Substitutions in a minibinder against a HicA family toxin

The target was a type II toxin-antitoxin system HicA family toxin from Bacillales: MSKKYKLYQDLKNRKKGRSYDELVSLLRKYGFRVDESKGKGSHCPVVHEKYSDLYWTLSRKKPMGVYHVKKVVKLVEEVLDRE

The starting design was a minibinder of 76 residues: HKSPAERRLELMDELFALLFAFYKEHGTLEPKKQEAYLRKKAPGASEKVIKAFAKQFAVFMYDQLGDPEAADEAAQ

The site consisted mostly of the target's strands and neighbouring loops. The binder's first helix lay across target R33, P45, V47 and Y55, while its third ran past target W56, T57 and S59 toward K61 and Y67. Nothing was measured; all structures and outcomes were computed. A script made substitutions in the best design so far, which I will call the incumbent, and each new design was compared with it.

We begin with R8M and A75S, which left predicted affinity about the same. In the binder's first helix, R8 had rested on target V47 and Y55 and hydrogen-bonded to the backbone of S52. Methionine kept the packing and gave up the bond, suggesting that the greasy stem of arginine had done much of the work. Binder position 75 only grazed target Y67 either way. The starting design remained the incumbent.

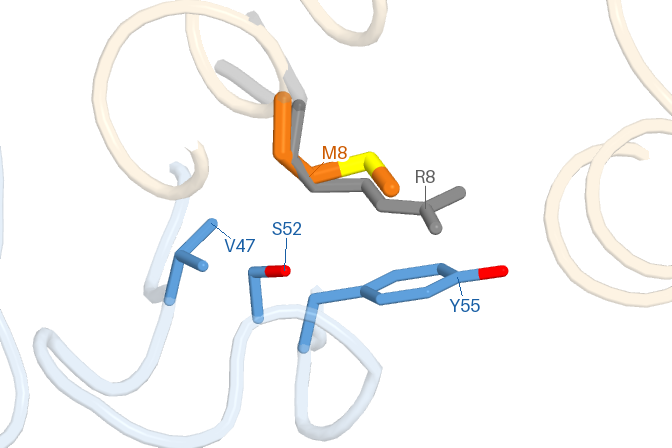
R8M beside target V47, S52 and Y55, with the old side chain gray, the new one orange and target residues blue. In every panel, a dashed line is a polar contact in that particular model; the description keeps to bonds found in a majority of the models.

Carrying F20L, F60N, Q64S and D72S, the binder was predicted to bind less well. In the third helix, F60 had lain against target S42, H43 and S59; asparagine touched H43 and T57 and bonded to the backbone of T57 and S59. Binder S64 gained a hydrogen bond to target H43, while L20 lost a glancing touch there. The new polar contacts may not have repaid the loss of aromatic surface, though no substitution was isolated.

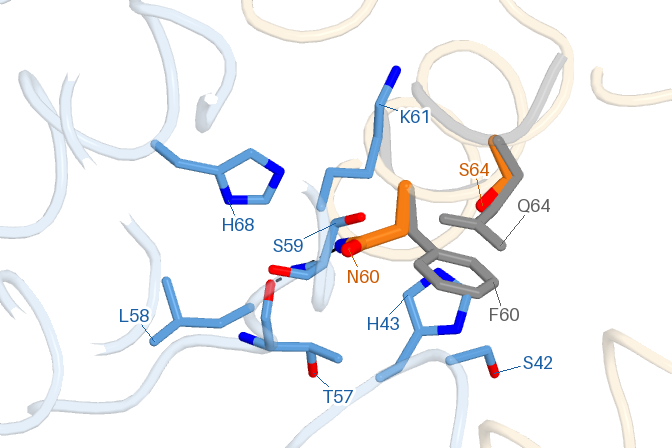
F60N and Q64S near target S42, H43, T57 and S59.

Once P68A and A75N were introduced into the fourth helix, the modelled interaction weakened. Binder position 68 had no lasting contact before or after, and N75 lost alanine's faint touch on target Y67. Elsewhere, target S59 exchanged its hydrogen bond with binder D63 for one with Q64, and binder F60 left target S42. The cost may therefore have been indirect.

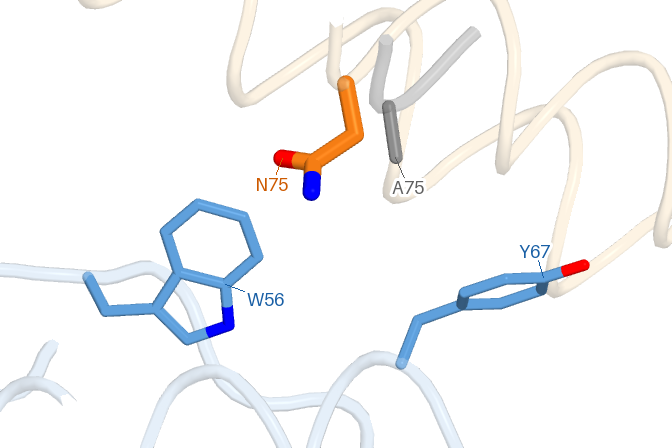
A75N with target W56 and Y67.

Next came E6D and D67N, and predicted affinity improved. The shorter acid in the binder's first helix kept the salt bridge to target R33. N67, in a binder loop, removed a negative charge without engaging the target, and nearby binder D72 settled against target Y67. These contacts did not clearly explain the gain. Both substitutions passed into the new incumbent.

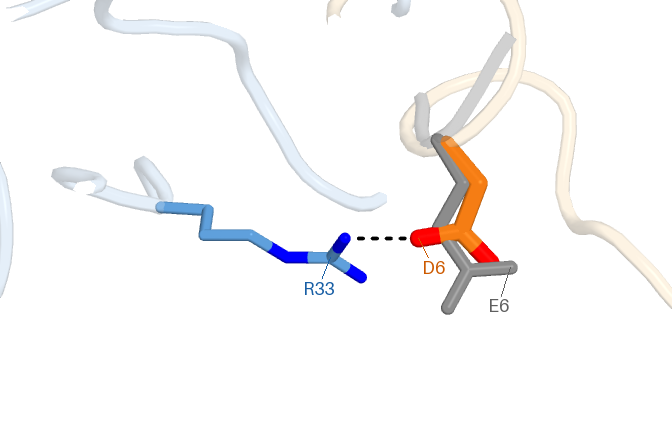
E6D opposite target R33.

With D6E, R8M, G44D and D72K, the design fell behind the incumbent in computed binding. Binder E6 added packing to its salt bridge with target R33, M8 again gave up the bond to target S52, and D44 sat in a loop off the interface. In the fourth helix, K72 lost contact with target Y67, while binder D63 lost its hydrogen bonds to target S59 and K61. Loosening at that end of the site was a plausible cause.

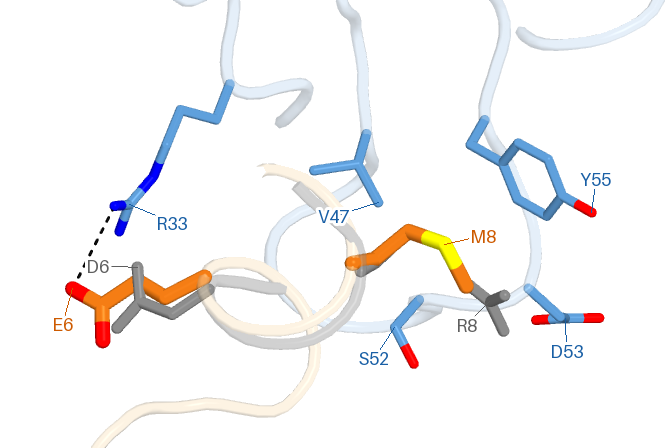
R8M and D6E with target R33, V47, S52 and Y55.

When D6E, R8M, P68D and E69K went in together, the predicted interaction strengthened. Binder E6 and M8 behaved as in the previous design, so the difference pointed to their companions. In the fourth helix, D68 formed a salt bridge with target K61, where proline had only brushed Y67; binder K69 stayed clear of the target. Binder A52 and K55 also came to rest on target Y55 and W56, respectively. An acid facing the target's lysine was an attractive explanation, though it was not tested alone. This became the incumbent, with all four substitutions carried forward.

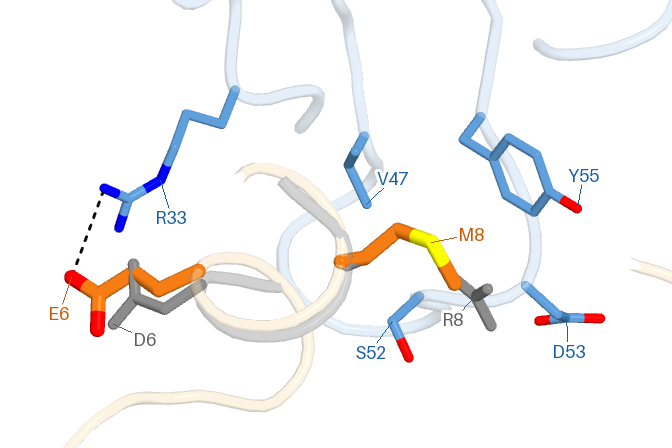
R8M and D6E alongside target R33, V47, S52 and Y55.

A52I and D63Y followed, and predicted affinity dropped sharply. Binder I52 still leaned on target Y55. In the third helix, however, D63 had hydrogen-bonded to target S59, Y67 and H68 and formed a salt bridge with K61. Tyrosine managed only packing on Y67 and a backbone hydrogen bond to K61. Binder Q56 also lost its bonds to target T57. A bulky neutral ring seemed a poor replacement for a small acid among those polar partners.

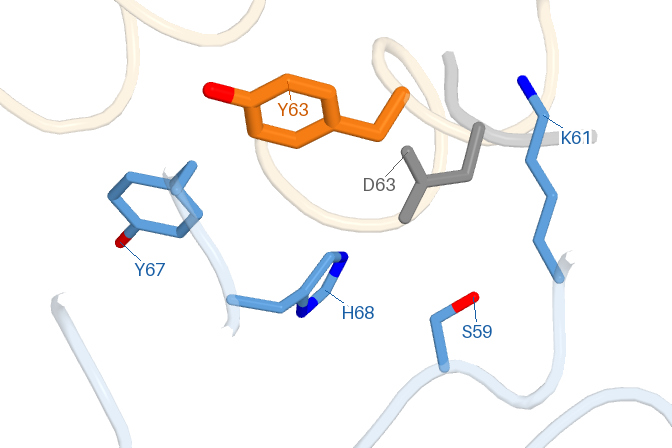
D63Y among target S59, K61, Y67 and H68.

Carrying M12W and Q56M, the binder was greatly impaired in modelled binding. In the first helix, W12 kept target P45 but traded Y55 for T57. In the third, M56 still lay against target Y55 and W56, but lost glutamine's hydrogen bonds to the backbone and side chain of T57. Methionine has similar reach but no amide, which may have mattered, as may the bulk of the tryptophan.

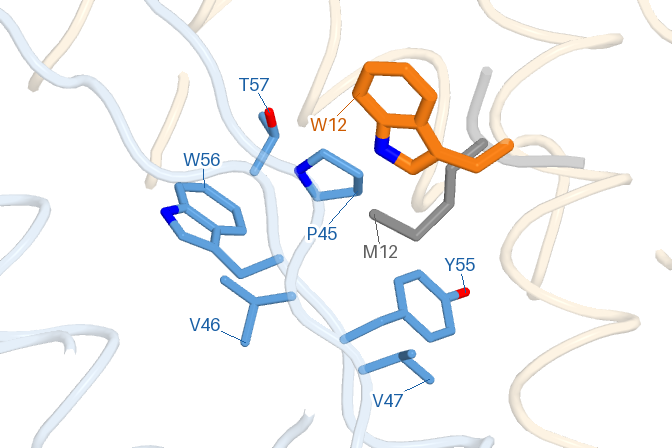
M12W near target P45, Y55, W56 and T57.

Once K48I and D63L were introduced, the computed interaction became far weaker. Binder position 48 remained at the fringe of target Y55. Binder L63 touched target Y67 and H68 and made a backbone bond to K61, but the acid's polar network was gone, as was the bridge from binder D68 to target K61. Leucine branches much as aspartate does, so this suggested that shape was not enough here.

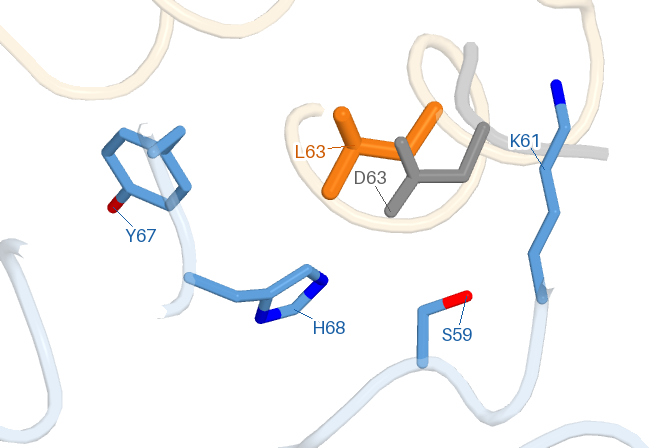
D63L with target S59, K61, Y67 and H68.

The next design held L9W and Q56F, and its predicted affinity was much worse. Binder L9 had nestled among target R33, D35, P45 and V47. Tryptophan kept these, reached K38 and bonded to the backbone of P45. Binder F56, meanwhile, stayed on target Y55 and W56 but could not hydrogen-bond to T57, and binder K55 and V59 both came away from target W56. Extra contacts in the first helix apparently could not offset the damage in the third.

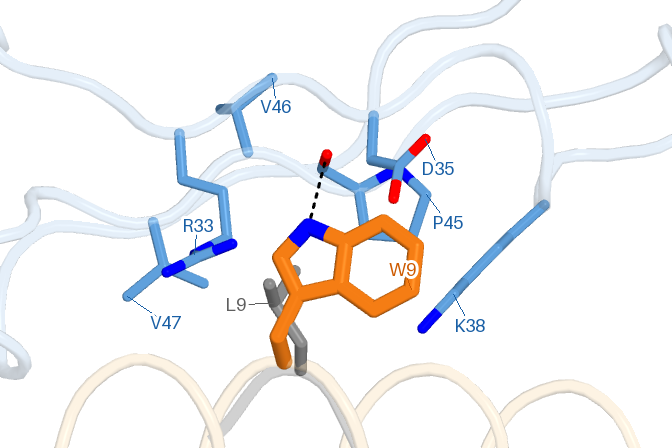
L9W among target R33, D35, K38, P45 and V47.

With A5T, M8V, Q56L and D72W, the binder was expected to bind far more poorly than the incumbent. The original residues had spanned the site, from binder A5 on target E49 to binder D72 on target Y67. The variant could not be placed reliably, so its contacts were unknown. Leucine lacks the amide that had held target T57, but any of the substitutions could have contributed.

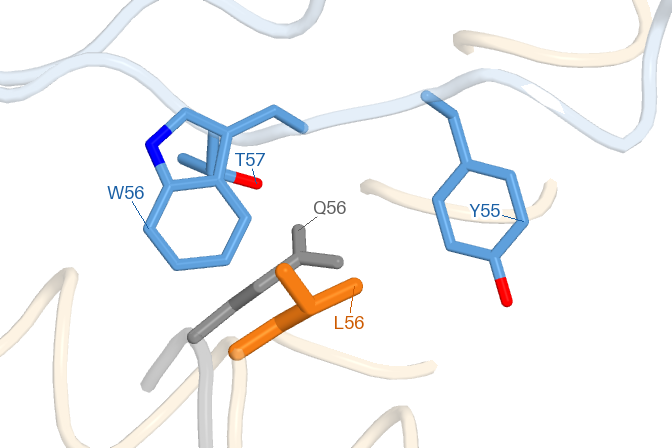
Q56L near target Y55, W56 and T57, with the variant laid onto the earlier design's pose.

After F16Y and D63A, the predicted interaction weakened severely. In the first helix, Y16 kept target H43 and added packing and a hydrogen bond to T57. Binder A63 retained only a contact with target Y67. Aromatic, aliphatic and small replacements for D63 had now all accompanied large losses. Each had a companion substitution, but the missing carboxylate was the common thread.

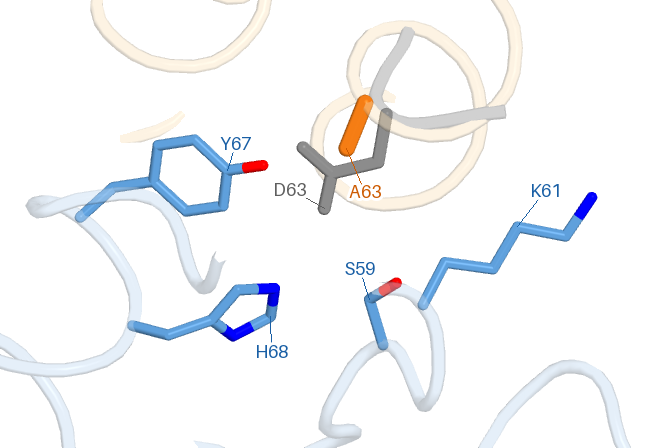
D63A facing target S59, K61, Y67 and H68.

Then came A21P and F53L, and predicted affinity rose. In the third helix, F53 had scarcely reached target T57, whereas leucine settled against Y55. The first helix gained packing too, with binder L9 on target V46, M12 on target W56 and F20 on target H43. Binder P21 made no sustained contact, but proline can bend a helix, and a smaller residue at 53 might also have let the binder sit closer. Both were kept in the new incumbent, and the credit could not be divided.

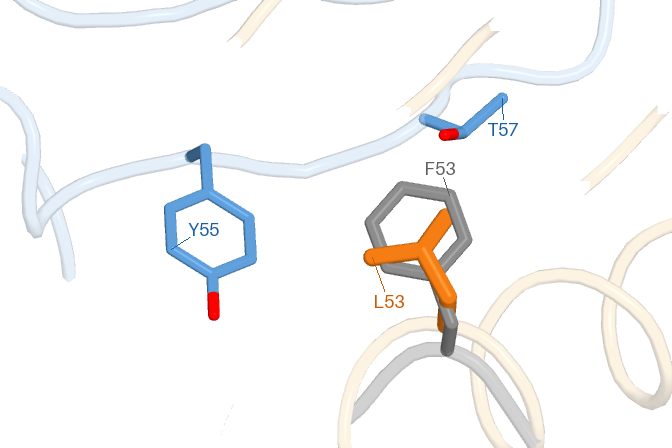
F53L beside target Y55 and T57.

Carrying L9F, L53H, F60D and A75R, the design was far behind the incumbent in computed binding. It enlarged the binder leucine lying on target P45 and V47, and put polar or charged groups where nonpolar ones had met target Y55, H43 and Y67. Disrupted packing was a reasonable guess, but no dependable arrangement of the complex emerged to support it.

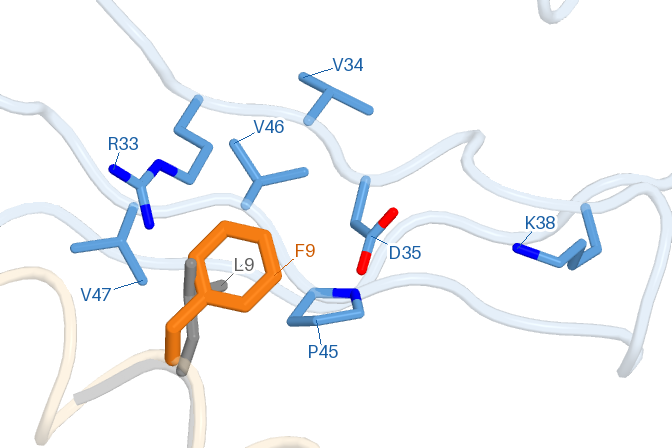
L9F with target R33, D35, P45, V46 and V47.

Once M8I and V49M were introduced, the modelled interaction weakened. Binder I8 kept target V47 and Y55, and M49, in the third helix, moved firmly onto that same tyrosine. Yet binder L53 lost target Y55, and binder A5 and K55 lost target E49 and W56. The longer side chain at 49 may have displaced a useful neighbour, or the branched isoleucine may have fitted less easily than methionine.

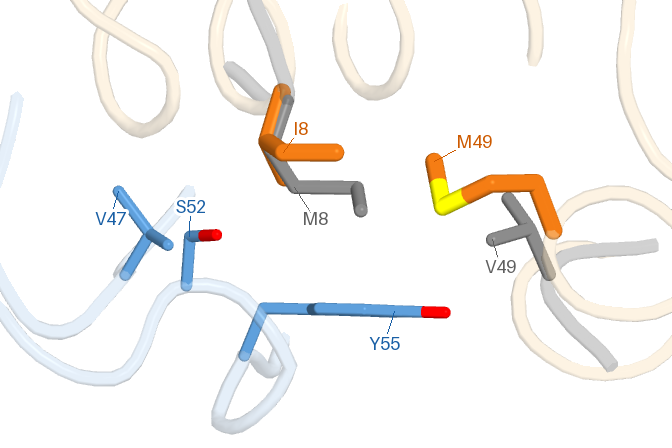
M8I and V49M around target V47, S52 and Y55.

P21A, L53I, N67D and A75N came next, with a steep fall in predicted affinity. Binder positions 21 and 67 reverted to their starting residues, still off the interface. Binder I53 only skimmed target Y55, N75 loosened from target Y67, and D63 lost its hydrogen bond to target H68. Poorer packing on the two tyrosines may have contributed, as may the reversions.

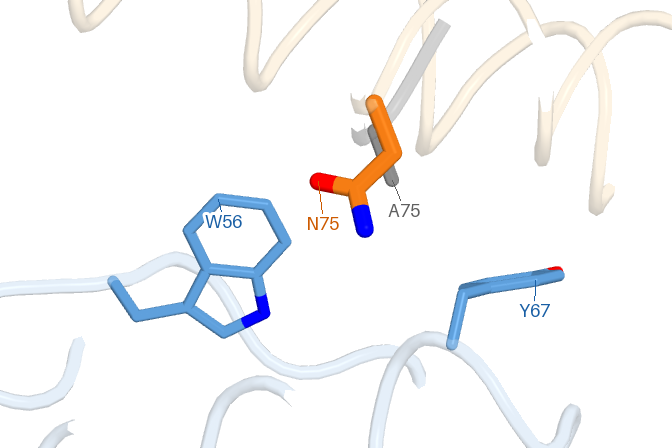
A75N next to target W56 and Y67.

With E6Y and F60I, the binder was heavily impaired in predicted binding. Binder Y6 still lay against target R33 but had no charge for a salt bridge. Binder I60 shifted from target S42 and H43 to T57 and S59. Either the lost charge pair or the loss of a flat ring against the histidine could have accounted for the result.

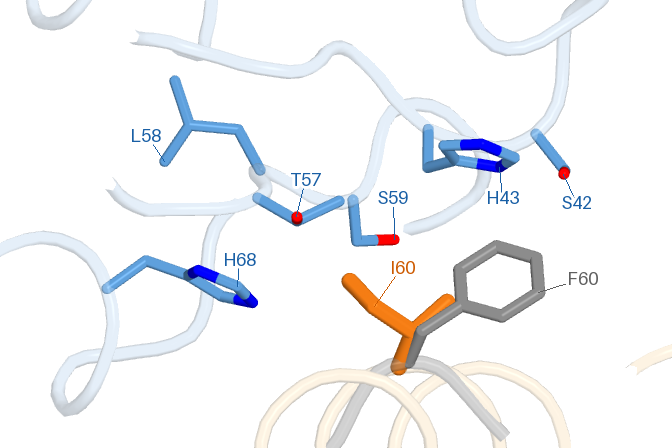
F60I near target S42, H43, T57 and S59.

When S3V and A71V were introduced, the computed interaction persisted about as before. V3, in the binder's opening loop, gained a backbone hydrogen bond with target S52, and V71, in the fourth helix, rested on target Y67 as alanine had. Binder D63 gave up its bond to target S59 and gained a backbone bond to K61. Gains and losses seemed to balance, and the incumbent stayed.

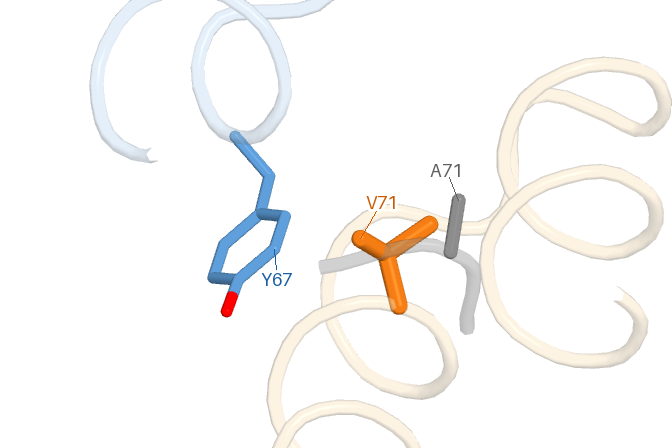
A71V against target Y67.

For A5L and M8N, predicted affinity was much lower. In the first helix, L5 kept target V47 and E49 and extended to R33, while binder E6 lost its packing there. Binder N8 lost target Y55, and M12 came away from target P45 and W56. Asparagine was perhaps too short and polar to span V47 and Y55 as arginine and methionine had, though crowding by the leucine was also possible.

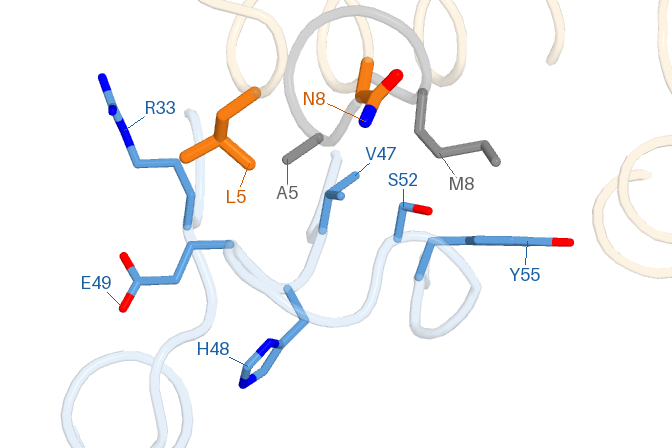
A5L and M8N with target R33, V47, E49 and Y55.

The best design overall was therefore the one that introduced A21P and F53L, and it also carried R8M, D67N, P68D and E69K. It was predicted to bind far better than the start, with a confidently modelled interface.

Its sequence was: HKSPAERMLELMDELFALLFPFYKEHGTLEPKKQEAYLRKKAPGASEKVIKALAKQFAVFMYDQLGNDKAADEAAQ

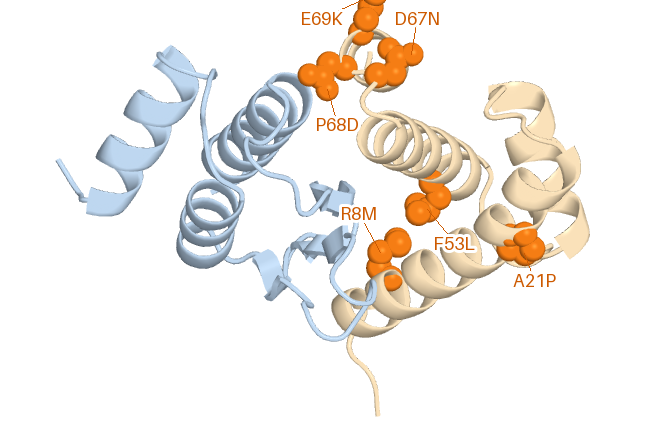
The final complex, with the target pale blue, the binder pale orange and side chains that differ from the start as orange spheres.

So what did this target want? Along the binder's first helix, the predictions favored an acid at 6 opposite target R33, a small residue at 5, and the nonpolar M8, L9 and M12 over target P45, V47 and Y55. They favored leucine at binder 53 against target Y55, and phenylalanines at 16, 20 and 60 around target H43. The most consistent preferences were polar: glutamine at binder 56 to hydrogen-bond with target T57, and aspartate at 63 to engage target S59, K61, Y67 and H68. The best design added another acid, binder D68, beside target K61, and kept alanine at 75 against target Y67.

Because substitutions always came in groups, these preferences remained inferences. The predictions argued most strongly against trading binder Q56 or D63 for hydrophobic side chains, and also against bulky rings at 9 and 12 or short polar residues at 8 and 60. They favored added packing that left the polar anchors in place.